A surface that mixes exposed hydrocarbon with charged groups poses a double problem: a binder must shield the nonpolar side chains from water while compensating the polar groups it desolvates. The site studied here, on a folate receptor-like domain-containing protein from Autobranchia, was of this kind, with aromatic, aliphatic and charged residues spread across helices and loops.

The target sequence, possibly a single domain of the protein, was: MDTLVKTSLFSGICSLVTLPYVVAETIGIQELQFCTFFNNRGPKPQPNLRNCTWFGKNSCCMQEEIDAEFSTMKPIPGASLTCQRYTNYFLCYICAPYQNSFYIRERLTVCEEFCDAWYDACRSAILKGSVISSLHKNGRDFCRSRSYEVDTVANQKCYMYDPQMKSMAPREQYFRFYSGLLTFIMLLVYVS

The starting design, a 63-residue minibinder, was: QDRDDEFDFAFRRLRRAFRKIDKNDDGGFDNKEDRKEYLKAMREFFYFRFPFFYDDDDDDFFR

Predicted complex (target, then binder):
């Protein structure tokens, strides 16, 4: 009898103590945005972007910097419109206001889900005389062969762009969950 | 190997240009020559970092 009560109370107390630290670290990472590619400057509104326009409300880049990046772009033989579109999506990583989560110490981490979509879009294009599907077996290999690190979107440490992708659970749901958990724990302690 | 050396050189050059341009932390281009040098360093960096431009035949870029 005492063992079950002690285990329940101990587990609740440990959870209550550790939850604030986990939430604080997560909130700090999500709230703190700086542009690691651009010497840690802050992102700001760029309403006149002509490329990467989905970052126009909060951007690490300016149009002149995008122009510099895109000026080196040359189409490769056999690249479909979809291949070109995903290549353009990729190049916009310099504009992402959350790049401090995926561009660390000069290393770019791309989400495997993006690498897969990008590879699938470009698999029939010709690179150095060879079809991309013959050079690489999957999107992870495609990205890593270009010296990009690869992680899953779930870890929130990689670049991903998909205008149709649903956002992660809202922070309001996150706070509601923790508030409910705290209330439940306090009721358990009080009743016992 | 030659790609890694040229990338390292281009990257250091870009970082130096960033520091010159970003001294007042406003992200602006206050000095026209520093702005020109910075954008040139960006183009050179992206040439070596661009996924499909990076091959052994780079004559078209520098012609």
């Amino acid at each position: 009898m005492d063992t079950l009560v002690k285990t329940s109370l101990f587990s609740g107390i440990c959870s209550l103590v550790t939850l604030p630290y986990v939430v604080a670290e997560t909130i700090g990472i999500q709230e703190l945005q700086f542009c690691t590619f651009f010497n840690n400057r802050g992102p700001k509104p760029q309403p006149n972007l002509r490329n990467c326009t989905w970052f126009g409300k909060n951007s690490c880049c300016m149009q002149e910097e995008i122009d510099a990046e895109f000026s080196t772009m040359k189409p490769i033989p056999g690249a479909s419109l979809t291949c070109q579109r995903y290549t353009n999506y990729f190049l916009c990583y310099i504009c992402a206001p959350y790049q401090n989560s995926f561009y660390i110490r000069e290393r770019l981490t791309v989400c495997e889900e993006f690498c897969d979509a990008w590879y699938d879009a470009c698999r029939s294009a010709i690179l150095k005389g060879s079809v991309i599907s013959s050079l690489h077996k999957n999107g992870r290999d495609f990205c890593r062969s270009r010296s990009y690190e690869v992680d899953t979107v779930a870890n929130q440490k990689c670049y991903m762009y998909d205008p149709q992708m649903k956002s992660m659970a809202p922070r309001e749901q996150y706070f509601r969950f923790y508030s409910g958990l705290l209330t439940f724990i306090m009721l358990l302690v009080y009743v016992s | 190997q030659d790609r890694d050396d040229e990338f390292d050189f281009a990257f250091r050059r870009l970082r130096r240009a960033f520091r010159k341009i970003d001294k007042n932390d406003d992200g602006g281009f206050d000095n026209k020559e520093d702005r020109k040098e910075y954008l040139k360093a960006m183009r050179e960096f992206f040439y070596f970092r661009f996924p499909f431009f990076y091959d052994d035949d780079d004559d078209d870029f520098f012609r």

All structures and effects on binding described here were predicted computationally, and none was measured. Residues belong to the binder unless identified as the target's.

## Variant 1: positions 19, 46 and 51

Arg19Ser + Phe46Tyr + Pro51Gln was predicted to destabilize the complex, so the starting design remained the current lead. In the loop after helix 2, Pro51 had rested against target Phe90 and Trp118 and made a backbone hydrogen bond with target Arg146. Glutamine lost these contacts as the binder shifted, while Tyr46 in helix 2 lost target Phe37. Either loss of nonpolar burial could have contributed, whereas position 19 stayed peripheral.

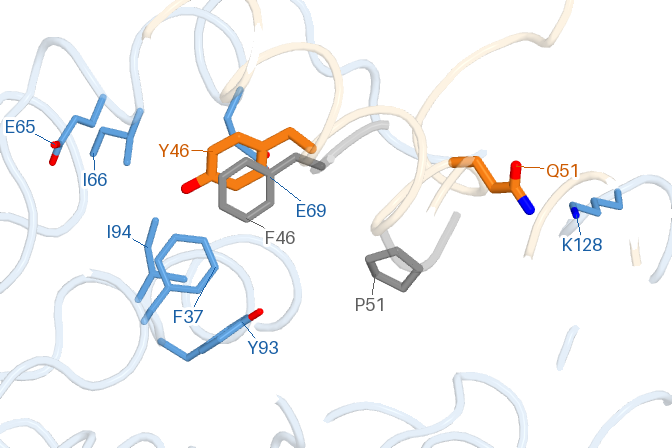
Phe46Tyr and Pro51Gln near target Phe37, Glu69, Ile94 and Lys128, with old side chains gray, new ones orange and target residues blue. In every panel, a dashed line is a polar contact in that particular model; the description keeps to bonds found in a majority of the models.

## Variant 2: positions 45, 46 and 53

Phe45Leu + Phe46His + Phe53Ile came out far behind in the prediction, with no reliable bound arrangement. Both helix 2 phenylalanines had covered target Phe37, and Phe46 also reached target Glu69 and Ile94. A smaller leucine and a more polar histidine may have covered this patch poorly. Phe53 had no stable contact to lose.

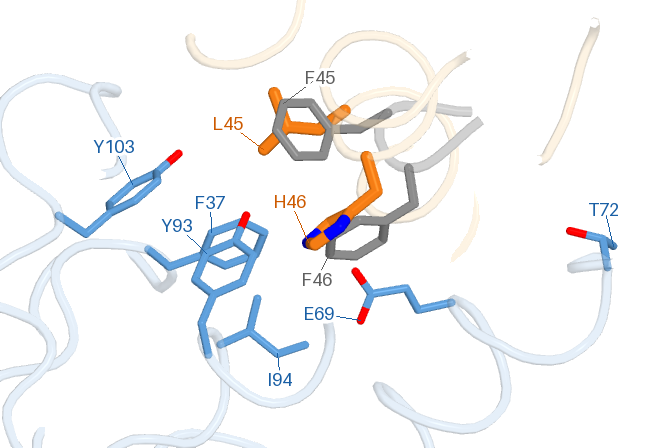
Phe46His and Phe45Leu with target Phe37, Glu69 and Ile94.

## Variant 3: positions 22, 25 and 53

With Asp22Gln + Asp25Gly + Phe53Leu, predicted binding was improved, and this variant became the current lead. Unlike the phenylalanine, Leu53 nestled among target Met73, Ile76, Thr87 and Leu91 and formed a main-chain hydrogen bond with target Lys74, suggesting that its branched shape suited this pocket. Gln22 in helix 1 gained a hydrogen bond to target Asn39, while Gly25 stayed outside the interface. The binder also shifted, bringing Phe50 onto target Phe90, Tyr93 and Tyr148. No single substitution could be credited.

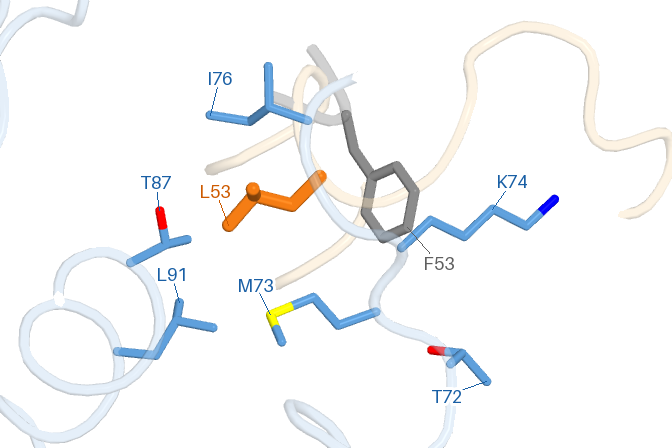
Phe53Leu with target Met73, Lys74, Ile76, Thr87 and Leu91.

## Variant 4: positions 11, 39 and 53

Phe11Met + Leu39Glu + Leu53Tyr was expected to be a much weaker binder and could not be placed with confidence. Leu39 in helix 2 had lain against target Glu65, which would probably repel a glutamate. Tyrosine may also have been too bulky for the pocket around Leu53, and the Phe11 ring beside target Glu106 was gone.

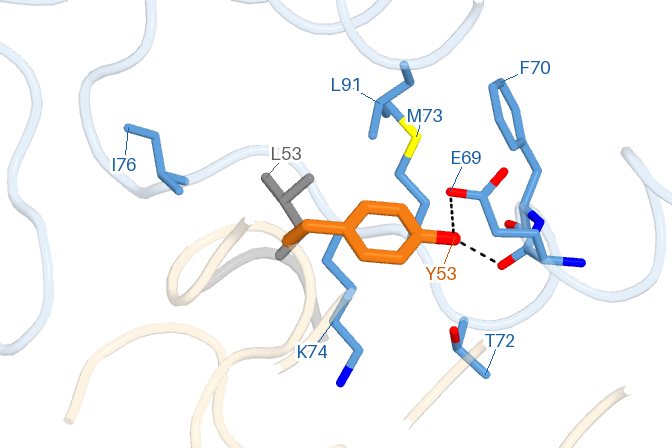
Leu53Tyr with target Met73, Lys74, Ile76 and Leu91.

## Variant 5: positions 39, 45 and 50

Leu39His + Phe45Met + Phe50Leu reduced predicted binding. The loop residue Phe50 had spanned target Phe90, Leu91, Tyr93 and Tyr148, whereas leucine reached only target Phe90 and Arg146. Met45 retained target Phe37, and position 39 exchanged target Glu65 for Ala68. Thinner coverage of the aromatic cluster was one plausible cause.

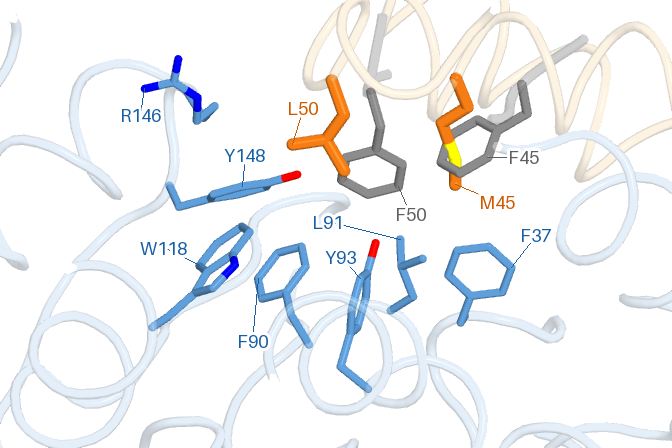
Phe50Leu and Phe45Met with target Phe37, Phe90, Tyr93 and Tyr148.

## Variant 6: positions 38, 46 and 54

Tyr38Asp + Phe46Arg + Tyr54Arg was predicted to destabilize the complex severely, leaving its geometry uncertain. Tyr38 had hydrogen-bonded to target Glu65, and Tyr54 to the backbone of target Glu69. Aspartate would set like charges together, while the arginines, despite the nearby acids, probably replaced ring packing on target Ile94 and Met73 poorly.

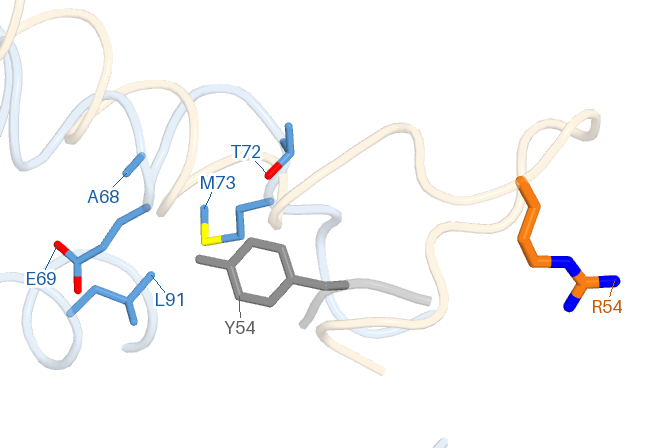
Overlay of Tyr54Arg with target Glu69, Thr72 and Met73.

## Variant 7: positions 22, 45 and 53

The prediction put Gln22Phe + Phe45Trp + Leu53Gly behind the current lead. Glycine, lacking a side chain, lost hold of the pocket around target Ile76, and Phe22 could not keep the hydrogen bond to target Asn39. Trp45 still met target Phe37, but the binder shifted and Phe50 left target Phe90, Leu91 and Tyr93. A new salt bridge from Asp26 to target Lys44 apparently did not compensate.

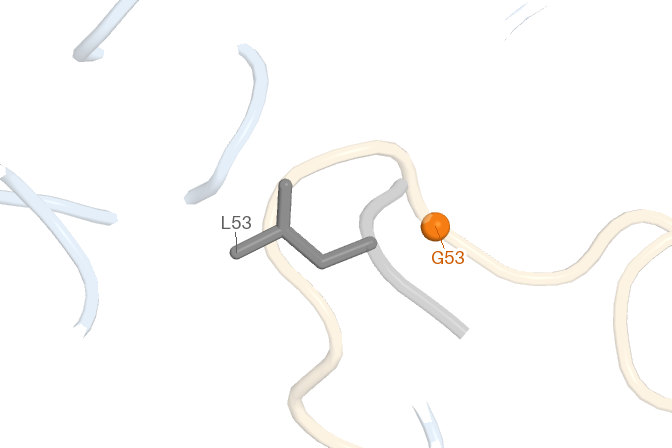
Leu53Gly in overlay, with no target residue near enough to draw.

## Variant 8: positions 45, 49 and 50

For Phe45Leu + Arg49Gln + Phe50Glu, predicted binding was sharply reduced, and no dependable complex emerged. Glutamate at position 50 would face a costly desolvation among target Phe90, Leu91 and Tyr93. Shortening Arg49 in helix 2 also put at risk its hydrogen bond to the backbone of target Arg146, and Leu45 offered no ring to target Phe37.

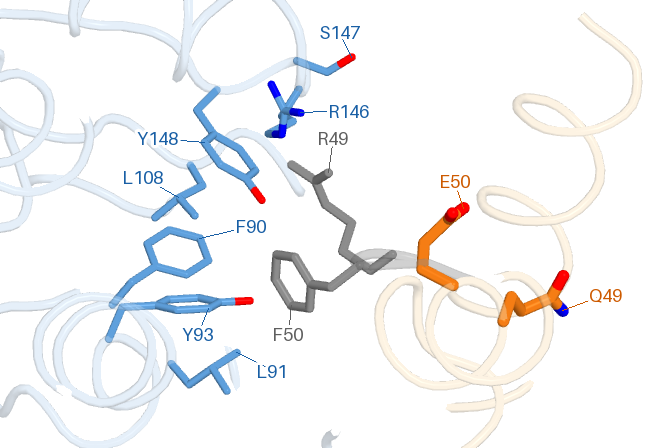
Overlay of Phe50Glu and Arg49Gln with target Phe90, Tyr93, Arg146 and Tyr148.

## Variant 9: positions 15, 52 and 54

Arg15Leu + Phe52Lys + Tyr54Lys fell far behind in the prediction, without a well-defined binding mode. Leucine could not reproduce the hydrogen bonds from Arg15 in helix 1 to the backbone of target Thr36 and Phe37. The lysines introduced charge where Phe52 had covered target Ile76 and Trp118 and Tyr54 had covered target Met73, probably a poor match for these nonpolar surfaces.

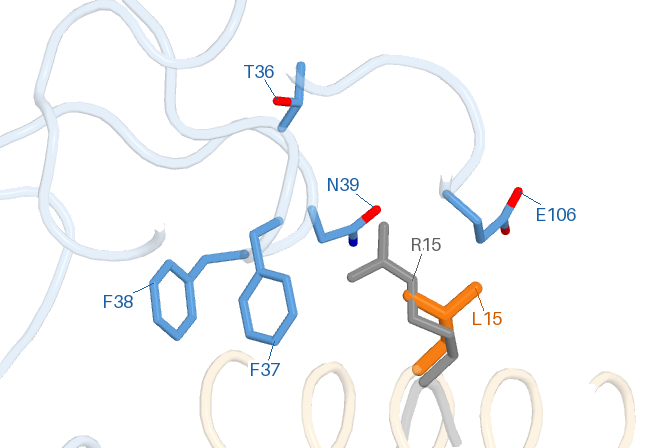
Overlay of Arg15Leu with target Thr36, Phe37 and Glu106.

## Variant 10: positions 14, 29 and 53

Leu14Ile + Phe29Tyr + Leu53Met was expected to bind far more weakly. Position 14 in helix 1 lost target Phe37, and Met53 kept its pocket contacts except target Leu91. Between the helices, Tyr29 traded packing against target Glu64 for a hydrogen bond to target Glu65. These modest changes did not explain so large a decline.

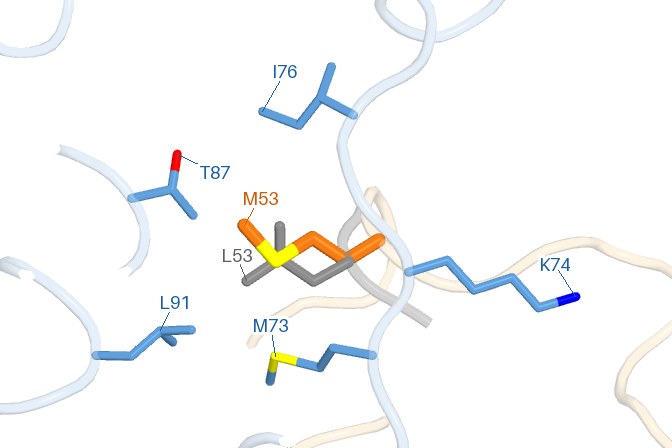
Leu53Met with target Met73, Ile76, Thr87 and Leu91.

## Variant 11: positions 14, 15 and 18

Leu14Arg + Arg15Lys + Phe18Leu was predicted to stabilize the complex and was carried forward as the current lead. Arg14 preserved the packing against target Phe37 and added a hydrogen bond to its backbone. Both Arg14 and Lys15 formed salt bridges with target Glu106, with position 15 moving its hydrogen bonding to target Asn39. Leu18 retained target Phe38 and Asn39 but lost Arg41. Helix 1 thus appeared to benefit from charge complementarity.

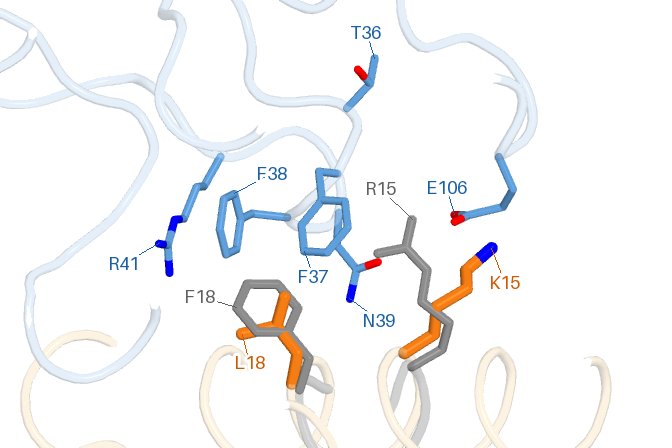
Arg15Lys and Phe18Leu with target Phe38, Asn39 and Glu106.

## Variant 12: positions 11, 45 and 50

Phe11Gln + Phe45Tyr + Phe50Met came out ahead in the prediction and became the current lead. Phe11 had by then lost any stable contact, whereas glutamine hydrogen-bonded to target Glu106. Tyr45 stayed on target Phe37, and the flexible Met50 kept target Phe90, Leu91 and Tyr93, though not Tyr148. Arg49 also gained a bond to the backbone of target Ser147. The added polar contacts may have outweighed the lost packing.

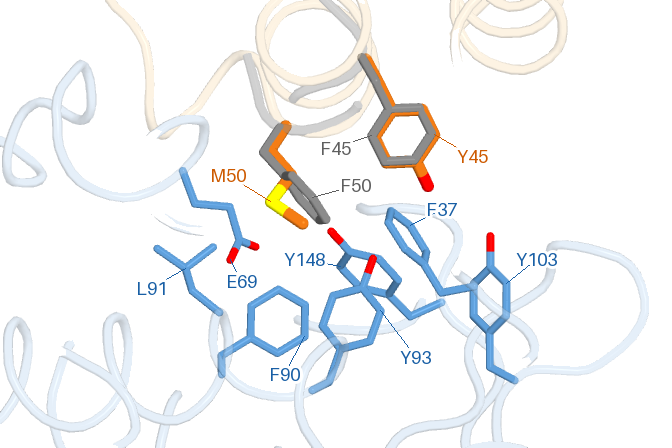
Phe50Met and Phe45Tyr with target Phe37, Phe90, Leu91 and Tyr93.

## Variant 13: positions 11, 42 and 53

With Gln11Phe + Met42Leu + Leu53Phe, predicted binding was reduced. Phe11 forfeited the hydrogen bond to target Glu106. Phe53 reached target Trp118 but lost target Leu91 and the main-chain bond to target Lys74, suggesting that the ring displaced the loop. Leu42 in helix 2 kept the methionine's partners and added target Ala68.

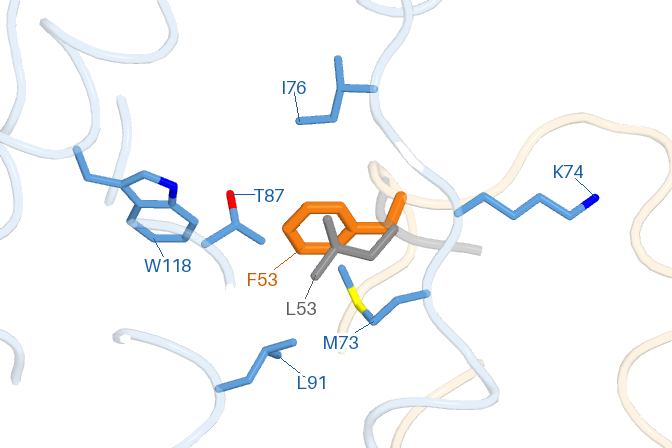
Leu53Phe with target Lys74, Ile76, Leu91 and Trp118.

## Variant 14: positions 16, 36 and 42

Arg16Glu + Lys36Glu + Met42Leu left predicted binding essentially unchanged and was not adopted. Both charge reversals lay at helical positions outside the interface. Leu42 again met target Phe37, Glu65 and Ala68, although Phe46 lost target Ile94 and Met50 lost target Phe90. This tolerance suggested that the preceding decline arose mainly at position 11 or 53.

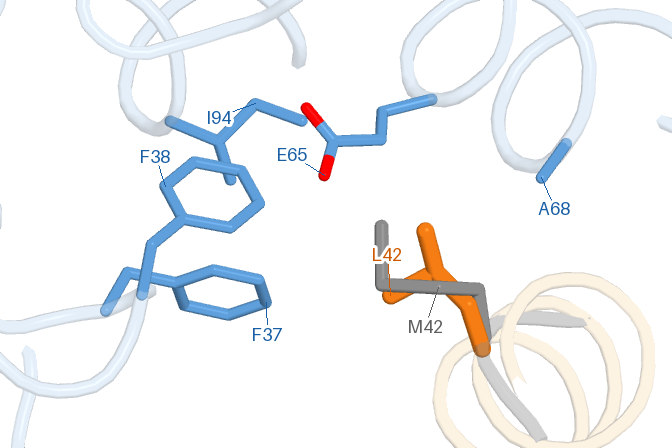
Met42Leu with target Phe37, Glu65 and Ala68.

## Variant 15: positions 15, 49 and 54

Lys15Ile + Arg49Met + Tyr54Arg was expected to be a weaker binder. Ile15 lost the salt bridge to target Glu106 and the bonds to target Asn39. Met49 still lay against target Tyr148 but could not donate hydrogen bonds to the adjacent target backbone, and Arg54 merely grazed target Thr72. Each substitution removed polar contacts, so any could have contributed.

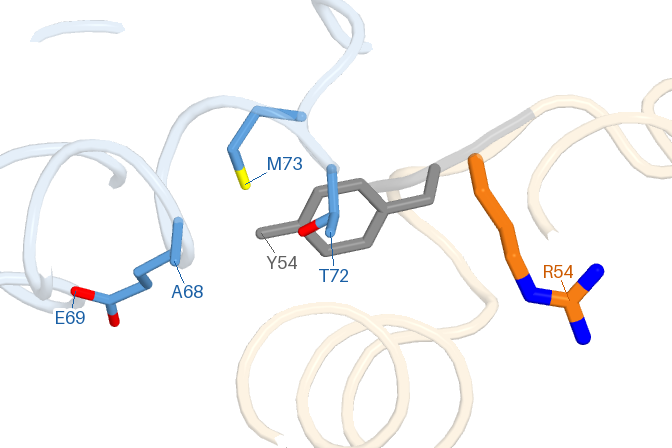
Tyr54Arg with target Glu69, Thr72 and Met73.

## Variant 16: positions 49, 50 and 52

Arg49Gln + Met50Gln + Phe52Tyr was predicted to destabilize the complex. Gln49 exchanged its bonds to the target backbone for one to target Tyr93, and Tyr52 hydrogen-bonded to target Arg146 but left target Trp118. Polar Gln50 only skimmed the aromatic cluster, and Leu53 lost its bond to target Lys74. The new hydrogen bonds apparently could not repay these losses.

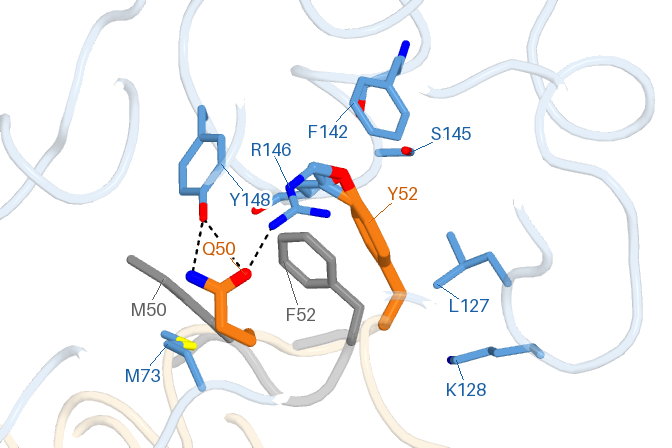
Overlay of Phe52Tyr and Met50Gln with target Met73, Leu127, Arg146 and Tyr148.

## The design and its interface

The best design overall was variant 12, which included the substitutions of variants 3 and 11 and came out far ahead of the starting design, with a confidently predicted interface. Its sequence was: QDRDDEFDFAQRRRKRALRKIQKNGDGGFDNKEDRKEYLKAMREYFYFRMPFLYDDDDDDFFR

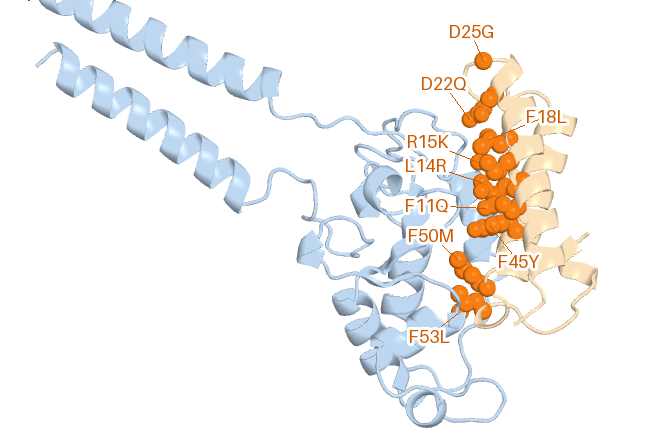
The final complex, with the target pale blue, the binder pale orange and side chains differing from the start as orange spheres.

On helix 1, the predictions favored hydrogen-bonding amides at positions 11 and 22 and cations at 14 and 15, facing target Glu106 and the target loop from Phe37 to Asn39. On helix 2, they favored keeping Tyr38 and a nonpolar residue at 39 beside target Glu65, aromatic rings at 45 and 46 over target Phe37, and Arg49 within reach of the target backbone. Position 42 accepted methionine or leucine. In the following loop, they favored methionine or phenylalanine at 50, Phe52, Tyr54 and, consistently, leucine in the pocket at 53.

Because substitutions came in groups, these individual preferences remained inferences. The predictions disfavored variants with acids beside target Glu65, charged or strongly polar residues at 46, 50, 52 or 54, or a ring, methionine or glycine in place of Leu53.